# Shaping a minibinder against a PaaX-like Cas2-like domain

The surface covered by this binder was a stretch of largely hydrophobic strands bordered by polar and charged side chains. It belonged to a transcriptional repressor PaaX-like central Cas2-like domain-containing protein from the Parcubacteria group.

Target sequence: MLYRIDEIQLKKPTIWDKKWRLIMFDIPHNKKASRDALRAKLRQLDFYPLQKSVFVTPYPCEDEIDFIGSVFGVRSHILILSLPTFSEDGTWQNYFNLKKL

The 77-residue minibinder met this surface with its N-terminal loop and its first and third helices.

Starting sequence: MLTEEEVIEEIKRINFRILERMLENMVENGYKIDSEVLEILEYLIEKIKGATSIKEALEALEEAQEVAEKYEEKLKQ

The two are predicted to dock like this:
């Protein structure tokens, strides 16, 4: 599936599948501009910034991250981890309004 | 999908990779690994090894990235 970088959006299903997607990256300094562009795009798409290089979303995002990473030339520096909900994730759930379920 | 423990271990692996890359960059740019760097590494390694939750592992990651960024900035001076 091909996207335009300025039109890309996450699908936000109304029923949460109870999975988190951590987006973690370790982009070398000689690609700082791409790193900054990646961070800006992730914030634009409402990923929650846990740290400078760690973001989280409850929504499926692998295709979108693959595309964004390819556009910025940094896909090989990005790791996506999928994990279930856990006892200490309350702040994440509050940010995404998931406790209203 | 990974279990919570498997995620913790993956975050720890990323932590150690950050430290390894930092040291490689320092050596490549002629920066000597002195006692100050070794002391900071010992602190970070112990914090990474001691993490038993996703929160603790991410806290260790943040510190490792901050230290790596600090030395990356020093290499530009």
């Amino acid at each position: 599936m091909l996207y335009r970088i300025d039109e890309i959006q996450l699908k936000k299903p109304t029923i949460w599948d109870k999975k988190w997607r951590l987006i973690m990256f370790d982009i070398p300094h000689n690609k700082k501009a791409s790193r900054d562009a990646l961070r800006a795009k992730l914030r634009q798409l409402d990923f929650y910034p846990l740290q400078k290089s760690v973001f989280v979303t409850p929504y499926p995002c692998e295709d979108e991250i693959d595309f964004i990473g390819s556009v910025f030339g940094v896909r090989s520096h990005i790791l996506i981890l999928s994990l279930p909900t856990f006892s200490e994730d309350g702040t994440w759930q509050n940010y995404f309004n998931l406790k209203k379920l | 999908m990974l279990t919570e423990e498997e995620v913790i271990e993956e975050i720890k692996r990323i932590n150690f990779r950050i430290l390894e890359r930092m040291l490689e960059n320092m050596v490549e740019n002629g920066y000597k690994i002195d006692s100050e760097v070794l002391e900071i590494l010992e602190y970070l390694i112990e914090k990474i090894k001691g993490a038993t939750s996703i929160k603790e592992a991410l806290e260790a990651l943040e510190e490792a990235q901050e230290v790596a960024e600090k030395y990356e900035e020093k290499l530009k001076q």

All structures and effects described here came from computational prediction, and none was measured. Each step mutated the best design so far, called the reference, and its mutations were carried forward only if the variant became the new reference.

## Where helices 1 and 3 met the target

The first step changed the binder's glutamate 62 to alanine. In helix 3, the glutamate had rested against the target's Gln51. The prediction flagged a possible large gain in affinity, and the variant became the reference.

Ala62 only grazed Gln51, and hydrogen bonds from the binder's Leu2 and Lys76 disappeared. Lost contacts did not explain the gain, though the long, charged glutamate may have been costly to fit against the target.

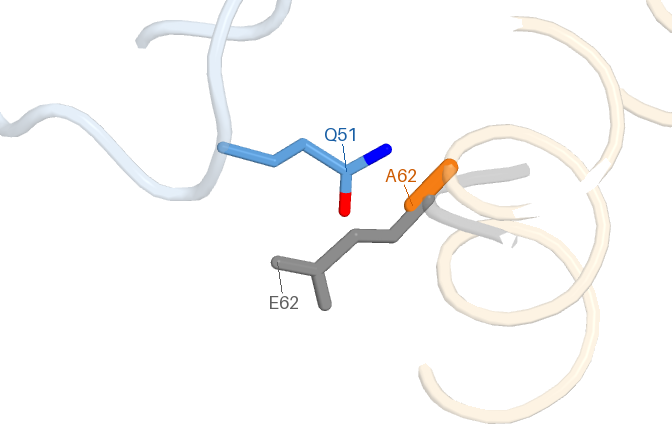
Glutamate 62 to alanine beside the target's Gln51, with the old side chain gray, the new one orange and the target blue. Dashes in these pictures mark polar contacts in a single prediction; the text counts only contacts that most of the models share.

Next came isoleucine 14 to methionine in helix 1, where the isoleucine had touched the target's Met24 and Leu79. For this binder, predicted association was favored over the reference, and the mutation was kept.

Met14 retained Met24 and traded Leu79 for the target's Phe25 and Asp26, while the binder's Leu2 regained a backbone hydrogen bond with the target's Ser82. A flexible, unbranched side chain probably followed this surface more easily.

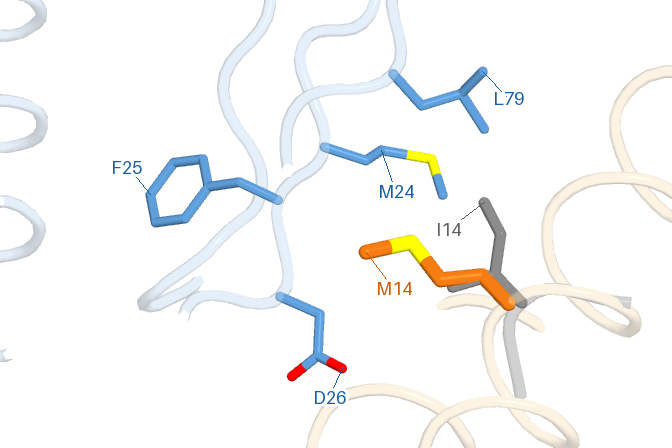
Isoleucine 14 to methionine, with the target's Met24, Phe25, Asp26 and Leu79.

The following step combined glutamate 4 to leucine and arginine 21 to lysine in helix 1 with glutamate 73 to aspartate in helix 3. On the target, Glu4 had contacted Phe86, Arg21 had bound the side chain and backbone of Asp26, and Glu73 had brushed His29. The takeaway was that predicted binding improved, so all three entered the reference.

Leu4 lay against Phe86, Lys21 kept only the salt bridge, and Asp73 stayed peripheral. Elsewhere, the binder's Gln65 gained a hydrogen bond to Asp26, while its Glu69 lost a salt bridge to the target's Lys52. Leucine plausibly suited an aromatic neighbor better than glutamate did, but no single mutation could be credited.

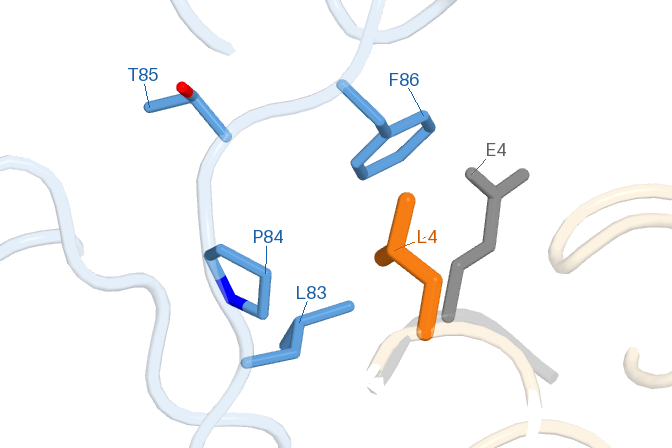
Glutamate 4 to leucine, with the target's Leu83, Pro84, Thr85 and Phe86.

Another combination changed leucine 4 to proline, glutamine 65 to asparagine and aspartate 73 to lysine. Leu4 and Asp73 had made the contacts just described, and Gln65, in helix 3, had hydrogen-bonded to the target's Asp26, Ser53 and Phe25 backbone. With these in place, modelled binding was far weaker than for the reference.

Pro4 scarcely reached Phe86, Asn65 kept only the bond to Ser53, and Lys73 had no stable partner. Both the shorter amide and the reduced packing could have contributed, though their effects were not separated.

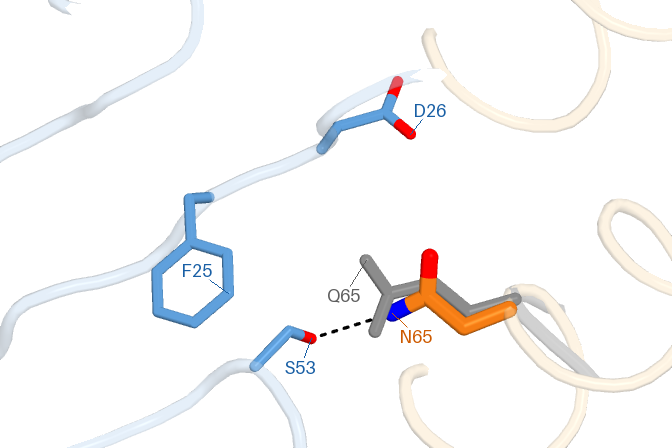
Glutamine 65 to asparagine, with the target's Phe25, Asp26 and Ser53.

## Behind the interface and beside the target's His29

Leucine 41 to valine altered a helix 2 residue that had no lasting contact with the target. The mutant was classed as neutral for predicted affinity and was not kept. Val41 also stayed clear of the target, which probably explained the indifference.

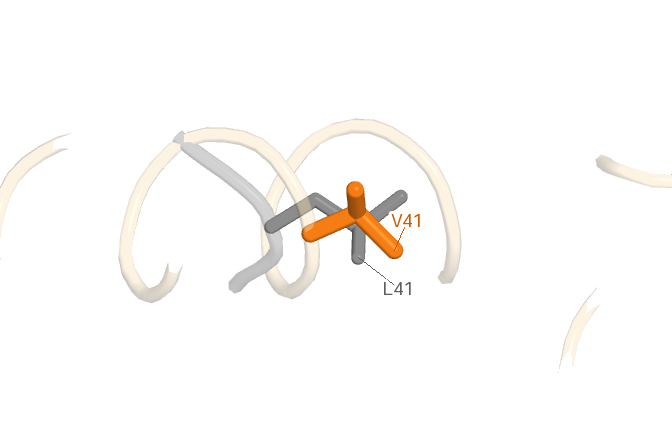
Leucine 41 to valine, with no target residue near enough to draw.

Glutamate 72 to phenylalanine replaced a helix 3 residue that had leaned on the target's His29 and hydrogen-bonded to its backbone. The prediction flagged it as possibly making no difference to affinity.

Phe72 still touched His29 without the hydrogen bond, and the binder's Lys76 lost its contact there. Ring packing may have offset these losses, or this edge may have contributed little.

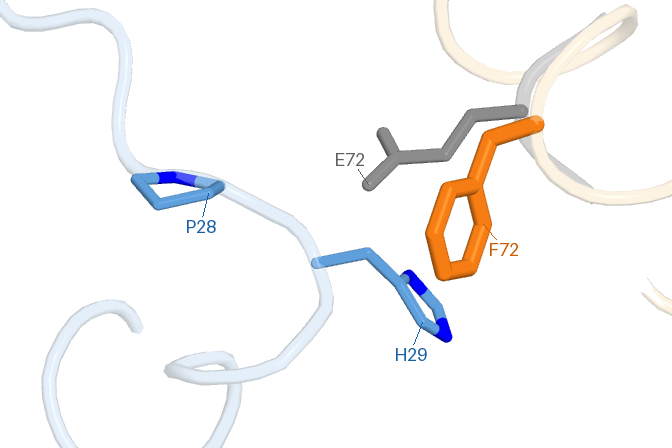
Glutamate 72 to phenylalanine, with the target's Pro28 and His29.

## Across the target's strands

Leucine 58 to glutamine changed a helix 3 residue that had sat against the target's Val54, its backbone hydrogen-bonded to the target's Gln51. For this binder, computed association was strongly disfavored relative to the reference.

No reliable binding arrangement emerged, so new contacts could not be read. A likely cause was the cost of burying a polar amide against a nonpolar surface.

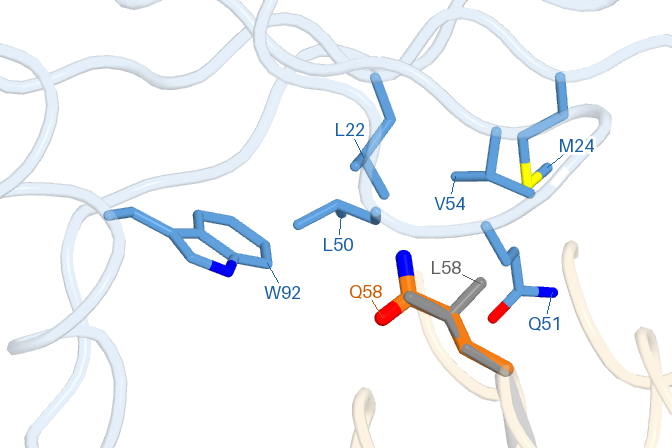
Leucine 58 to glutamine, laid onto the earlier design's pose, with the target's Leu22, Met24, Leu50, Gln51, Val54 and Trp92.

The next step joined valine 7 to tryptophan and glutamate 10 to tryptophan in helix 1 with lysine 76 to tyrosine in helix 3. The old residues had touched the target's Leu83, Leu81 and His29, respectively. The upshot was that predicted binding deteriorated sharply.

The binder could not be placed with confidence. Two bulky rings may have held helix 1 away from the strands, although the tyrosine could have shared the blame.

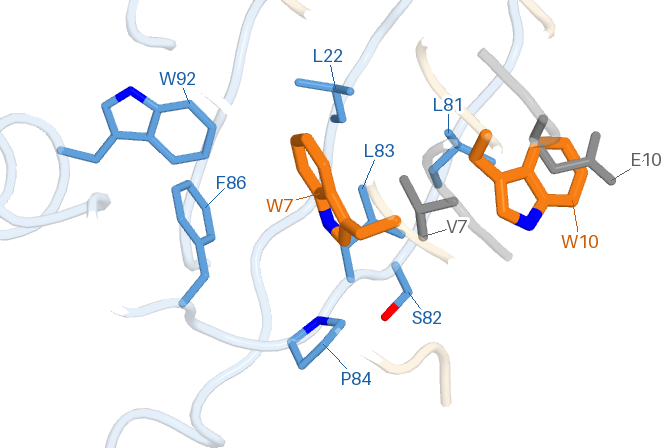
Valine 7 to tryptophan and glutamate 10 to tryptophan, with target residues including Leu81, Leu83 and Phe86.

Isoleucine 54 to serine altered a helix 3 side chain that had nestled among the target's Leu83, Phe86 and Trp92. With serine in place, binding was predicted to be much weaker than for the reference.

The pose was again uncertain. Small, polar serine presumably could not cover this hydrophobic cluster as isoleucine had.

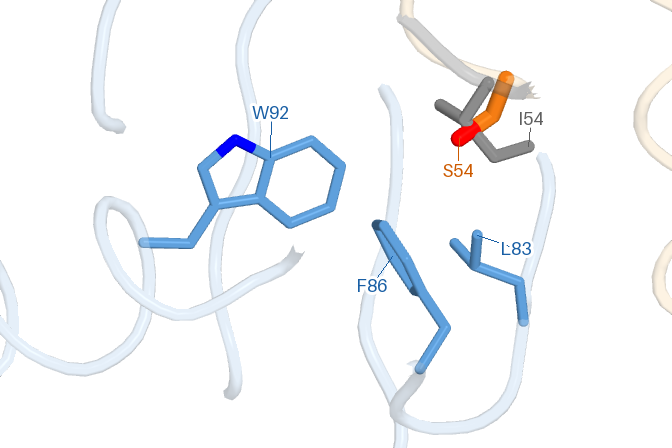
Isoleucine 54 to serine, superimposed on the earlier design's pose, with the target's Leu83, Phe86 and Trp92.

## The binder's ends and the target's Asp26 loop

Leucine 2 to glutamate changed an N-terminal loop residue that had skimmed the target's Leu81, Ser82 and Pro84. The mutant's computed classification was affinity-neutral, and the reference stood.

Glu2 made similarly faint contacts, now including the target's Leu83. The position was probably exposed enough to accept a charge.

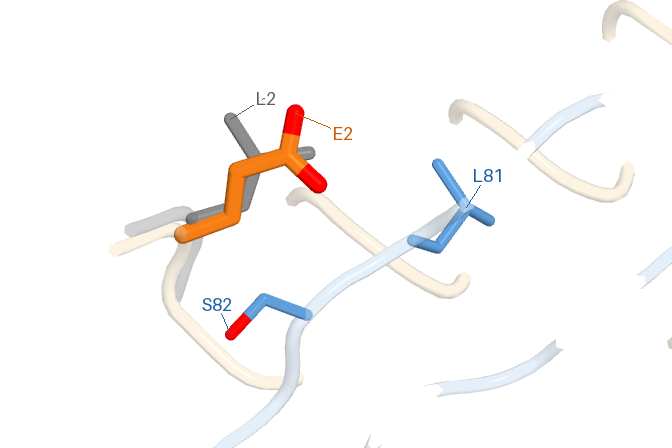
Leucine 2 to glutamate, with the target's Leu81 and Ser82.

Lysine 21 to tyrosine replaced the helix 1 residue that had formed a salt bridge with the target's Asp26. The prediction flagged a possible loss of affinity.

Tyr21 found no steady partner, and the binder's Gln65 also lost its hydrogen bond to Asp26. This suggested that a positive charge beside the aspartate helped hold the polar contacts together.

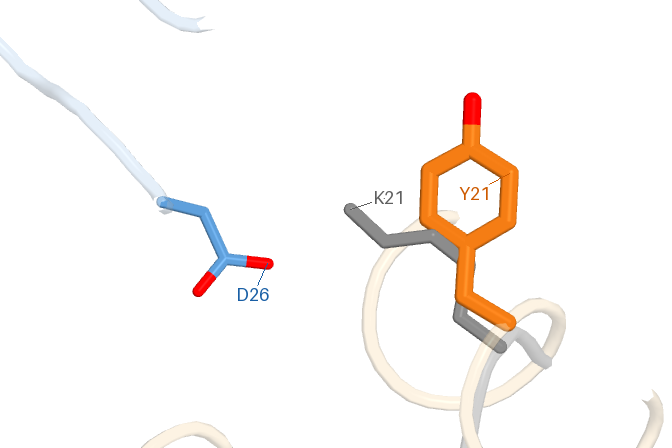
Lysine 21 to tyrosine, with the target's Asp26.

One step then spanned both ends of the binder, with leucine 2 to phenylalanine, glutamate 72 to aspartate and lysine 76 to arginine. Leu2 had made only glancing contacts, while Glu72 and Lys76 had both met the target's His29. For this binder, modelled association was on par with the reference, which was retained.

Phe2 settled on the target's Leu81, Asp72 nearly let go of His29, and Arg76 hydrogen-bonded to it. The binder's Glu69 lost a salt bridge with the target's Arg35. Small gains and losses may have cancelled.

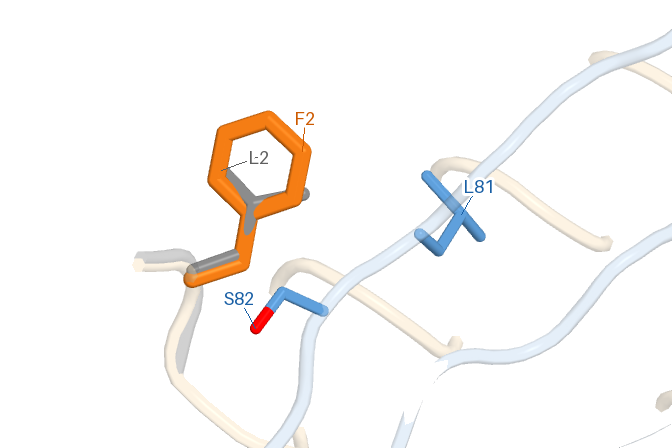
Leucine 2 to phenylalanine, with the target's Leu81 and Ser82.

Isoleucine 18 to tyrosine changed a helix 1 residue that had rested on the target's Asp26. The takeaway was a steep decline in predicted binding.

Tyr18 still touched Asp26, but other contacts shifted. Despite some new ones, the binder's Gln65 lost its bond to the target's Phe25 backbone, Leu58 its bond to the target's Gln51, and Ile54 its contact with the target's Leu83. The larger ring may have nudged the whole binder out of position.

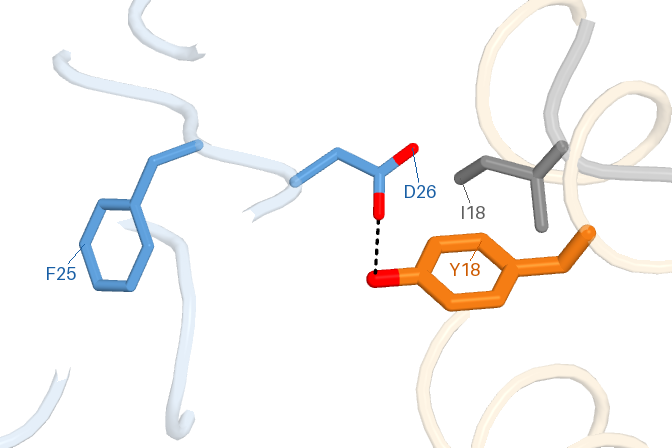
Isoleucine 18 to tyrosine, with the target's Phe25 and Asp26.

## Along helix 3 and across to helix 1

Glutamate 59 to histidine altered a helix 3 residue that had only just reached the target's Gln51. With histidine in place, expected binding was about the same as for the reference. His59 was equally marginal, so its chemistry probably mattered little.

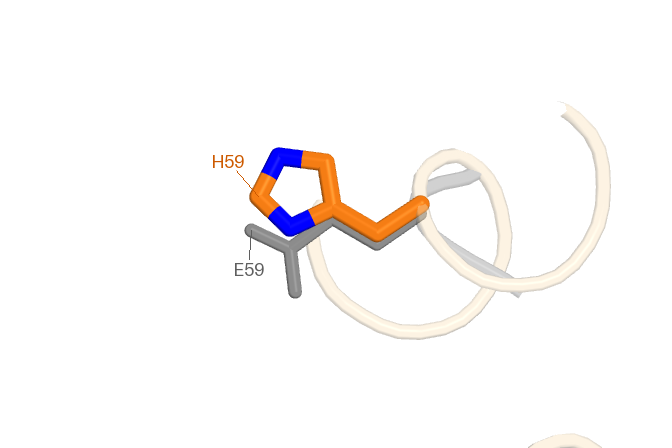
Glutamate 59 to histidine, with no target residue close enough to show.

Glutamate 69 to arginine reversed a helix 3 charge that had paired with the target's Arg35. The prediction classed the mutant as affinity-neutral, and it was not adopted.

Arg69 put a positive charge near Arg35, which would ordinarily be unfavorable. The contacts did not explain this tolerance, although water may have screened the charges.

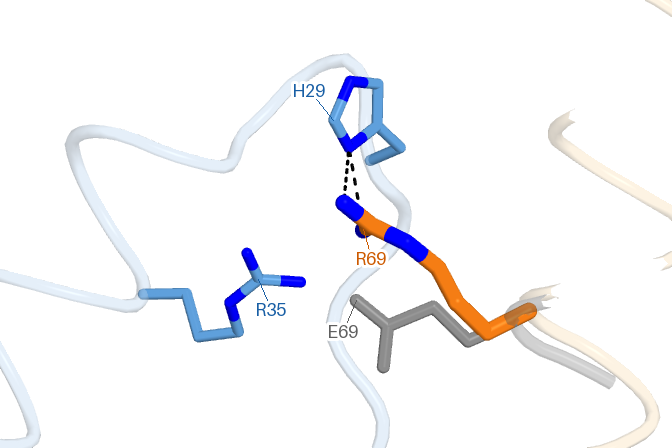
Glutamate 69 to arginine, with the target's His29 and Arg35.

Glutamate 59 to tyrosine returned to the light contact with the target's Gln51. The computed flag was for possibly unchanged affinity, leaving the reference in place.

Tyr59 hardly touched Gln51, and the binder's Glu69 regained its salt bridge with the target's Lys52 without evident benefit. Like histidine, tyrosine seemed to lie too far out to matter.

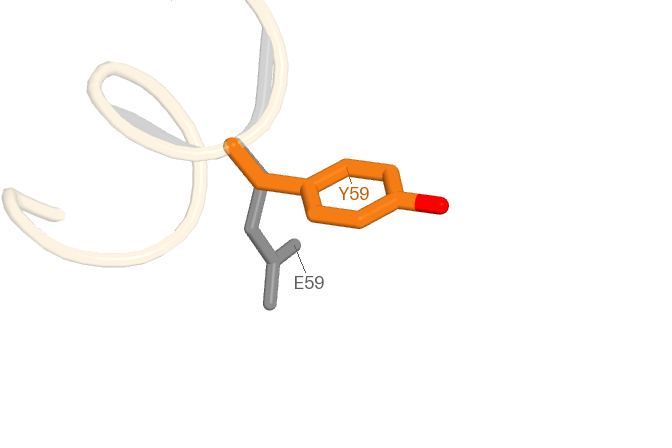
Glutamate 59 to tyrosine, with no target residue within drawing range.

Leucine 58 to alanine revisited the residue that had met the target's Val54 and Gln51. For the binder carrying alanine, predicted association was favored over the reference, which it replaced.

Ala58 fitted against the target's Leu50, Gln51 and Val54. The binder's Met14 shifted from the target's Phe25 to Leu79, and its Ile54 from the target's Leu83 to Leu22. Together with the glutamine result, this suggested a tight, nonpolar site where a small side chain let the helix settle better.

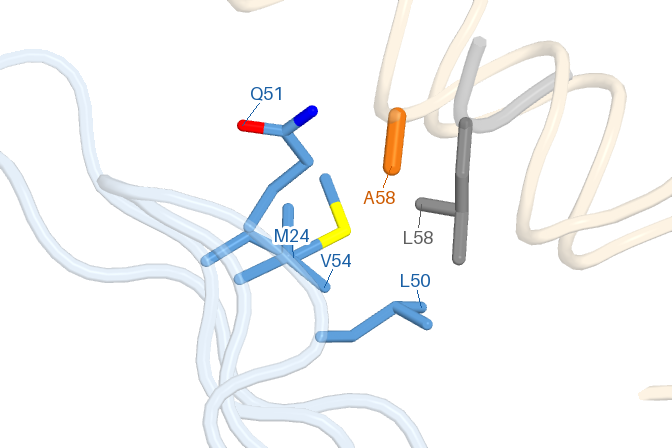
Leucine 58 to alanine, with the target's Met24, Leu50, Gln51 and Val54.

Lysine 21 to arginine restored the starting residue where lysine had paired with the target's Asp26. The upshot was that predicted binding held steady, so lysine stayed.

Arg21 formed the same salt bridge, implying that either positive side chain served. It also hinted that the earlier gain from three mutations had owed little to this position.

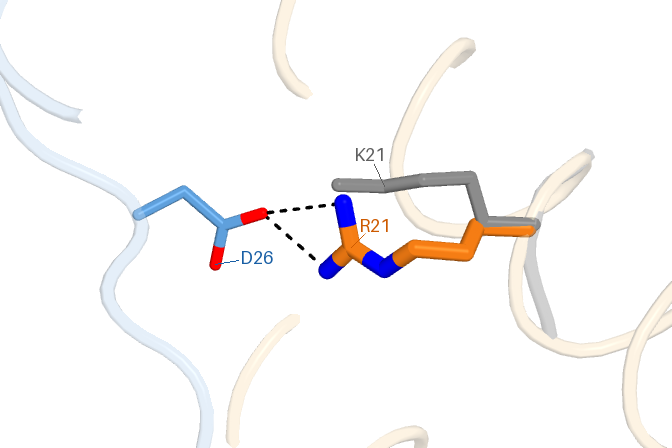
Lysine 21 to arginine, with the target's Asp26.

## The interface as a whole

The best design was the reference established by leucine 58 to alanine. It carried Leu4, Met14, Lys21, Ala58, Ala62 and Asp73, had a confidently modelled interface, and was predicted to bind far better than the start.

Final sequence: MLTLEEVIEEIKRMNFRILEKMLENMVENGYKIDSEVLEILEYLIEKIKGATSIKEAAEALAEAQEVAEKYEDKLKQ

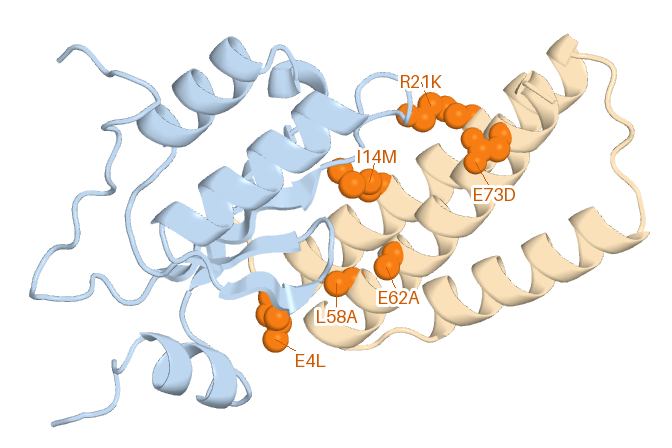
The final complex, with the target pale blue, the binder pale orange and side chains that differ from the start as orange spheres.

The predictions favored a binder that covered the target's strands with closely fitting nonpolar side chains: Ile54 against the target's Phe86 and Trp92, flexible Met14 over its Met24, and small alanines at 58 and 62 near its Gln51. The binder's Leu4, Val7 and Ile11 completed that face, though none was tested alone. Around the target's Asp26, the predictions favored lysine or arginine at binder position 21, isoleucine over tyrosine at 18 and, less certainly, the reach of glutamine at 65.

Binder positions 2, 41, 59, 69 and 72 tolerated the substitutions tried without predicted gain. The changes to avoid were polar side chains at 54 or 58, loss of the positive charge at 21, and bulky aromatic rings at 18 and possibly at 7 and 10.